A binder for this site must cover a patch of mixed chemistry, where strands bearing proline, isoleucine and threonine lie beside loops with charged and polar side chains. It has to bury the greasy parts while finding partners for the polar ones. The target is a LytR/AlgR family response regulator transcription factor from an unclassified Aquirufa, possibly just one domain of it.

Target sequence: MKTTLKLPELQSCLISDVIYIEGKSNYSIIYTKTAEPITMAKTLKKFESQLRLHPFLRIHKSYLINQAHLTSQSLSPENSLQLSNGTILPVSRRKREQIKKSL

Starting 64-residue minibinder: SNYLSEEDLEEFKRILERAKSFYDDIEEAVNYAKGKLDLILSKRPPGKYDFDEEIKRFLRKLVQ

Predicted complex (target, then binder):
């Protein structure tokens, strides 16, 4: 199982440091615990496939989250998900229940 | 402002030229540069312009 994600300019980051990935129309932004956000010319669908053996979950057309960064506190807000960096994202009731079962 | 500043467009150009060194596909290099500039601009109050259209306009000038 891969532990690092290859980045532009011969850089890499630990997959365990990724909090979530935001998809834009032609690029994605990777948000990590320890570094500034990272831009990549790669779609969420490709990240989903690449990271399929890691506990990532597509909660929205624009958001792929790392469930390893969630706790019971992430479910405190109703109808949303609070990530470890304080970011609050919309989440469907179905996906919220799925996350709750995996905690 | 109503458009991307000359300084912002020069930054985009610098990022794009650097991106060509690690993306073989020009479309990927452009998308990377858009994302980098978008992220830089996200630290400032939003402008009164269409980001995608401003970049498209600038790119048309670069092909000239």
């Amino acid at each position: 199982m891969k532990t690092t994600l290859k980045l532009p300019e011969l850089q890499s980051c630990l997959i365990s440091d990724v909090i979530y990935i935001e998809g834009k129309s032609n690029y994605s932004i990777i948000y990590t615990k320890t570094a500034e956000p990272i831009t990549m010319a790669k779609t969420l669908k490709k990240f989903e496939s690449q990271l399929r053996l890691h506990p990532f979950l597509r909660i929205h057309k624009s958001y792929l989250i790392n469930q390893a960064h969630l706790t019971s506190q992430s479910l405190s807000p109703e109808n949303s998900l609070q990530l470890s960096n304080g970011t609050i994202l919309p989440v469907s009731r179905r996906k919220r229940e799925q996350i709750k079962k995996s905690l | 402002s109503n458009y991307l500043s000359e300084e912002d467009l020069e930054e985009f150009k610098r990022i794009l030229e650097r991106a060509k060194s690690f993306y073989d596909d020009i479309e990927e290099a452009v998308n990377y540069a858009k994302g980098k500039l978008d992220l830089i601009l996200s630290k400032r109050p939003p402008g009164k312009y269409d980001f995608d259209e401003e970049i498209k306009r600038f790119l048309r000038k670069l092909v000239q």

All structures here are computer models, and every effect on binding is predicted from them rather than measured.

The binder's first helix faces target P8 and E9, and the following loop reaches target A41. Its second helix runs past target K24, N26, Y27, P37 and T39. Each mutant is made from the reference, the best design so far, and mutations always refer to the binder.

What effect does F22L have on binding?

Result: Predicted binding suffers greatly. In helix 1, F22 rests against target P8 and E9, whereas the leucine mutant has no reliable docked position. Leucine may fit that surface poorly, despite also being hydrophobic.

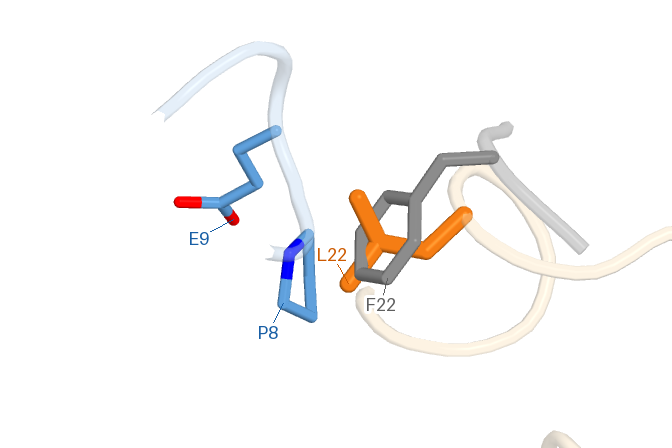
F22L beside target P8 and E9, with the old side chain gray, the new one orange and target residues blue. Dashes in these pictures mark polar contacts in a single prediction; the text counts only contacts that most of the models share.

Imagine a binder differing from the reference only by R18K+F22K+N31A+Y49F. How would its affinity compare?

Result: Predicted affinity is far lower. In the reference, R18 forms a salt bridge with target E9, F22 covers target P8 and E9, and N31 meets target N26, while Y49 has no lasting contact. The mutant cannot be placed with confidence, and no single mutation can be blamed.

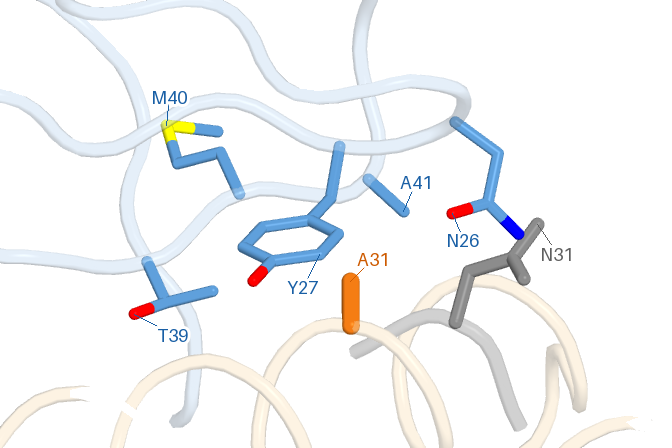
N31A with target N26, Y27, T39, M40 and A41.

Is R18Y+G35I+D38N+L39F likely to gain or lose affinity?

Result: It is predicted to lose heavily, and its placement is uncertain. The charges that pair R18 with target E9 and D38 with target K24 both disappear. Added bulk could also crowd helix 2, where G35 makes a backbone hydrogen bond to target T39 and L39 lies against target P37.

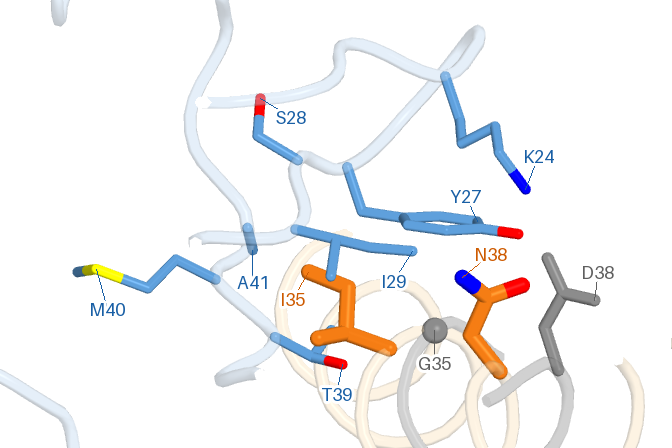
G35I and D38N, laid onto the reference pose, near target K24, Y27, I29 and T39.

Does S1Q+F22N+I26E+K36L compromise binding?

Result: No, it is a predicted improvement and becomes the reference. N22 gives up phenylalanine's contact with target P8 but hydrogen-bonds to the backbone of target E9, against which R18 now also packs. L36 only grazes target T39, where lysine had packed, and positions 1 and 26 make no consistent contact before or after. The new hydrogen bond is a plausible cause, though none of these mutations is tested alone.

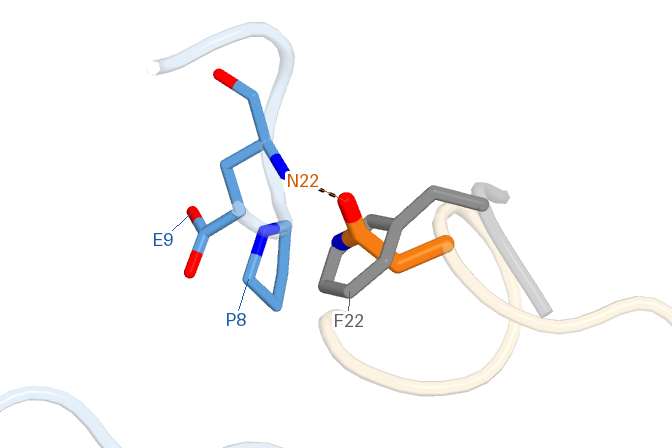
F22N beside target P8 and E9.

Would K34Y be a step backward?

Result: Yes, predicted binding worsens sharply. In helix 2, K34 lies against target Y27 and hydrogen-bonds to target N26. Tyrosine keeps the packing but loses the bond, suggesting that this loop needs lysine's flexible reach and amino group.

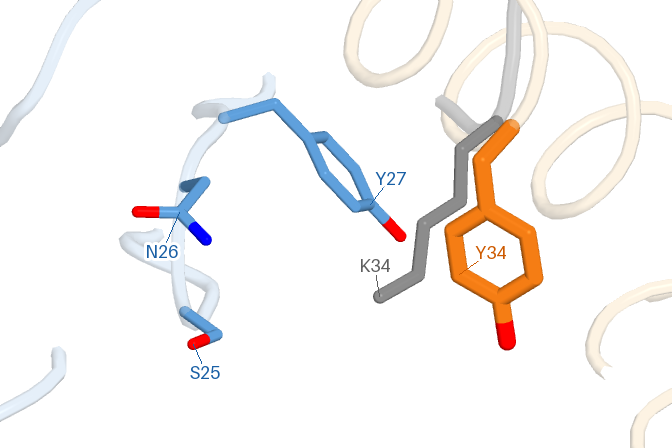
K34Y with target S25, N26 and Y27.

Does R18K+G35A+L39Q+L62A improve binding?

Result: No, it is a large predicted regression, with no dependable pose. L39 in the reference touches target I29 and P37, nonpolar partners that probably suit glutamine less. Alanine might crowd target T39, and lysine might not reproduce arginine's hold on target E9. L62, in helix 3, has no regular target contact.

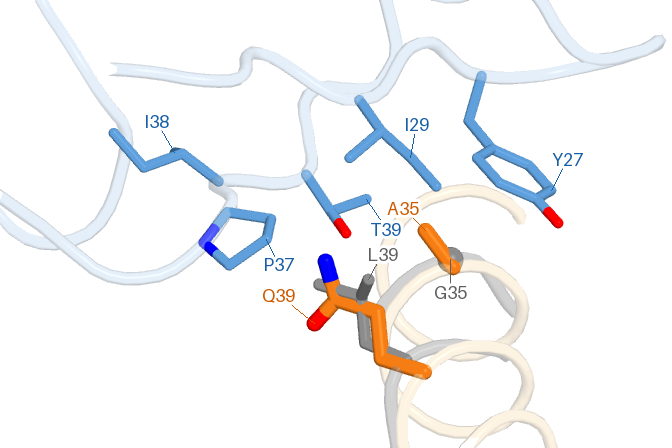
L39Q and G35A, laid onto the reference pose, near target I29, P37 and T39.

How does P45E affect binding?

Result: Predicted binding suffers. Neither residue at this loop position keeps contact with the target, yet K34 loses its hydrogen bond to target N26. Proline's rigidity may help position the neighbouring helix.

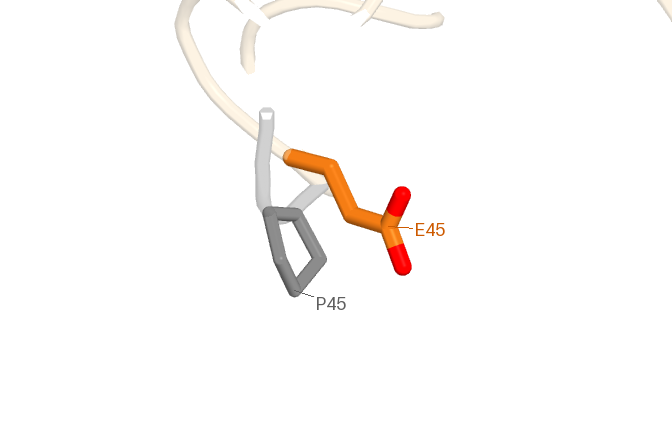
P45E, with no target residue close enough to draw.

If Y23F were the only change, how would affinity compare with the reference?

Result: Predicted affinity is much lower. Y23, in the loop after helix 1, packs against target A41 and hydrogen-bonds to its backbone. Phenylalanine lacks only the hydroxyl, yet the model no longer settles on a pose, which points to that bond as an anchor.

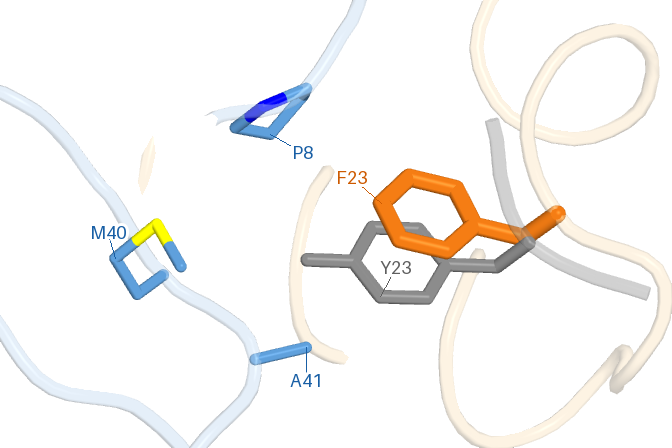
Y23F with target P8, M40 and A41.

Should I15L gain or lose affinity?

Result: It is predicted to gain a great deal and becomes the reference. Neither side chain at this helix 1 position steadily touches the target, but K34 gains a hydrogen bond to target S25. Leucine favors helices more than isoleucine does and may settle the fold, though the contacts alone do not establish why the gain is so large.

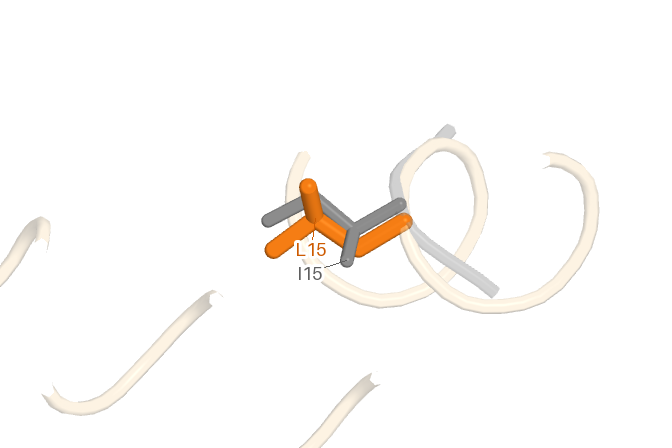
I15L, with no target residue near enough to show.

Does N22D+Y32F+L36I+L39S compromise binding?

Result: Yes, severely in the prediction, and no convincing pose remains. Y32 in the reference packs against target P8, E9 and T39 and hydrogen-bonds to E9, for which phenylalanine has no hydroxyl. D22 would put a negative charge beside that glutamate, and S39 would cover less of target I29 and P37. L36 has little contact to lose.

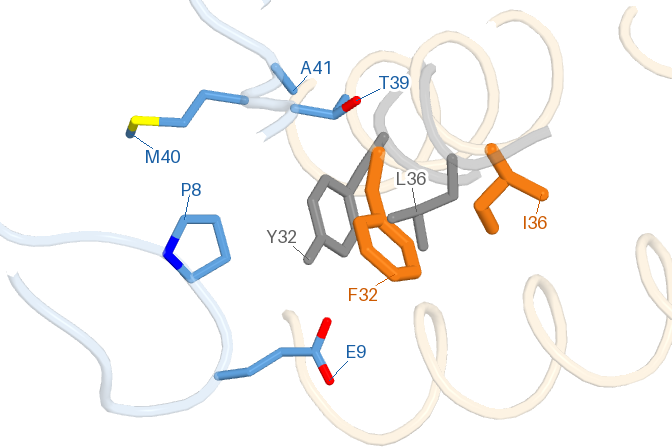
Y32F and L36I, laid onto the reference pose, near target P8, E9 and T39.

Would R18M+G35Y+D38E+L39K set the binder back?

Result: Yes, modelled binding is far worse, and docking is unreliable. Methionine cannot form the salt bridge to target E9, tyrosine adds a ring where glycine approaches target T39, and lysine brings charge toward target I29 and P37. Any of these could outweigh the lengthened acid at position 38.

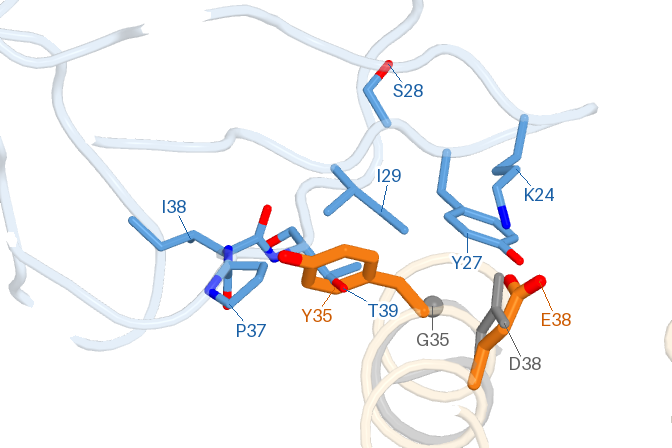
D38E and G35Y, laid onto the reference pose, near target K24, Y27 and T39.

Is R18K+G35A+L36F+D38E an improvement?

Result: No, it is a steep predicted regression without a trustworthy pose. Charges are preserved, so geometry may be the problem. D38 pairs with target K24 while packing against and hydrogen-bonding to target Y27, an arrangement that a longer acid could disturb. K18 may fit target E9 differently, and A35 and F36 add bulk near target T39.

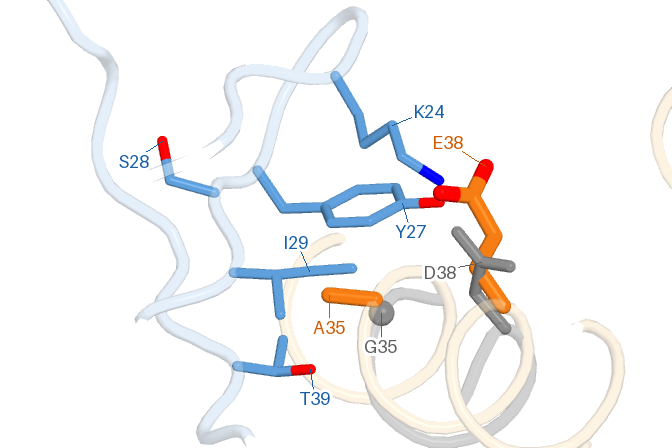
D38E and G35A, laid onto the reference pose, near target K24, Y27 and T39.

What does P45E do to a reference that now carries L15?

Result: Predicted binding suffers. Position 45 still has no steady target contact. L36 gains packing on target T39, and L39 on target I38 and T39, but the hydrogen bonds from K34 to target S25 and from G35 to target T39 vanish. Helix 2 seems to shift, and the extra packing apparently fails to compensate.

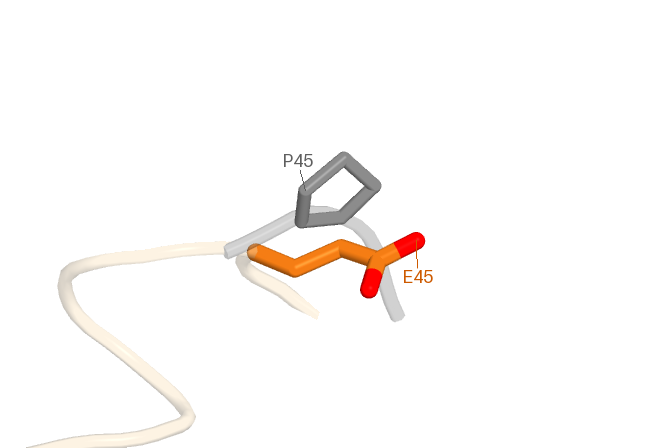
P45E, with no target residue within drawing range.

How would a binder with L16F+N22F+L36K+L39Q compare in affinity?

Result: Predicted affinity is far lower, and the binding position is unresolved. Positions 22 and 36 revert to their starting residues, removing asparagine's hydrogen bond to target E9. Q39 puts a polar group where leucine meets target I29 and P37. L16 makes no sustained target contact, so F16 might act through the fold.

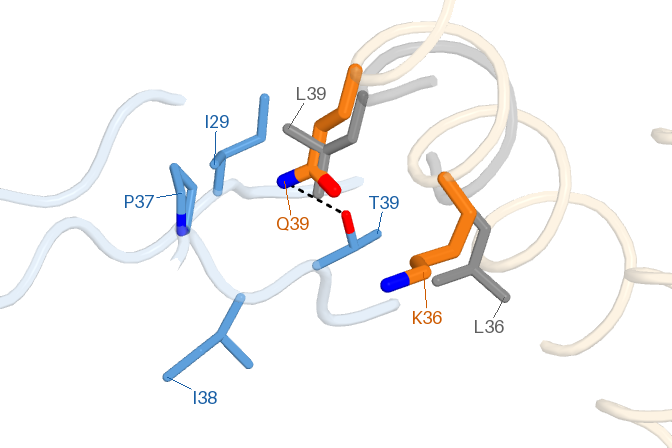
L39Q and L36K with target I29, P37, I38 and T39.

Is Y32H likely to raise or lower affinity?

Result: It is expected to lower it greatly, and the model finds no secure placement. Histidine's smaller ring probably cannot span target P8, E9 and T39 while also hydrogen-bonding to E9, as tyrosine does.

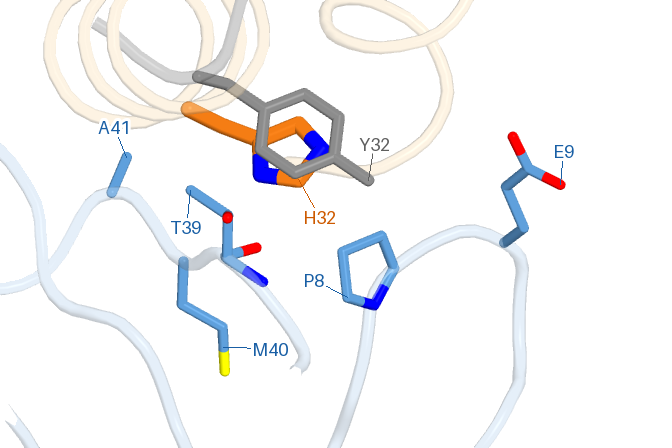
Y32H with target P8, E9, T39, M40 and A41.

Does F51H weaken binding relative to the reference?

Result: Yes, predicted binding is much weaker. From helix 3, F51 just brushes target Y27, and histidine loses even that. K34 also loses its hydrogen bonds to target S25 and N26, so the hydrophobic ring may support the interface from behind.

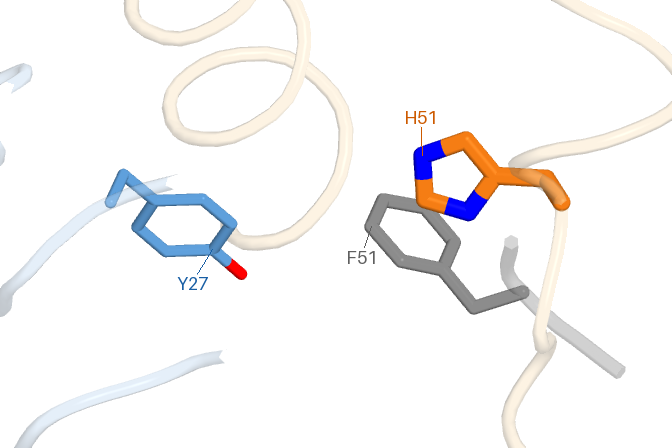
F51H beside target Y27.

The best design overall carries S1Q+I15L+F22N+I26E+K36L. It has a confidently modelled interface and is predicted to bind far better than the start.

Final sequence: QNYLSEEDLEEFKRLLERAKSNYDDEEEAVNYAKGLLDLILSKRPPGKYDFDEEIKRFLRKLVQ

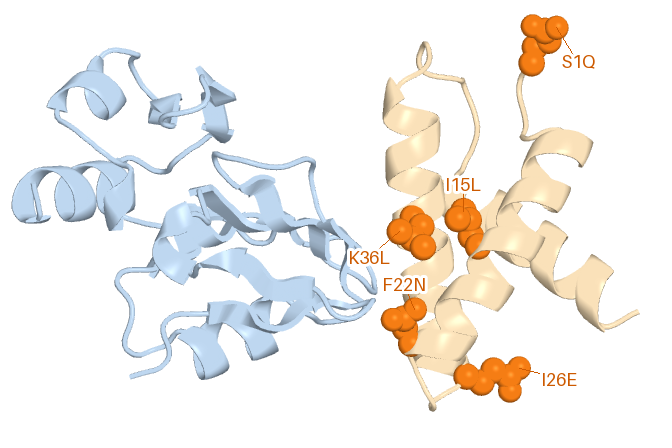
The final complex, with the target pale blue, the binder pale orange and side chains that differ from the start as orange spheres.

What does this target want from a binder? The predictions favor precisely placed hydrogen bonds backed by packing. Single mutations give the clearest evidence: tyrosine at binder position 23 for the backbone of target A41, tyrosine at 32 for target P8, E9 and T39, and lysine at 34 for target S25 and N26. Behind the interface, they favor L15, P45 and F51.

Support for the other binder positions is less direct, because it comes from combined mutations. The favored arrangement has R18 and N22 engaging target E9, a short acid at 38 for target K24 and Y27, glycine at 35 close to target T39, and leucine at 39 against target I29 and P37. The predictions argue against leucine at 22, removing the hydroxyl at 23, shrinking the ring at 32 and putting tyrosine at 34, and more tentatively against bulk at 35 or polarity at 39.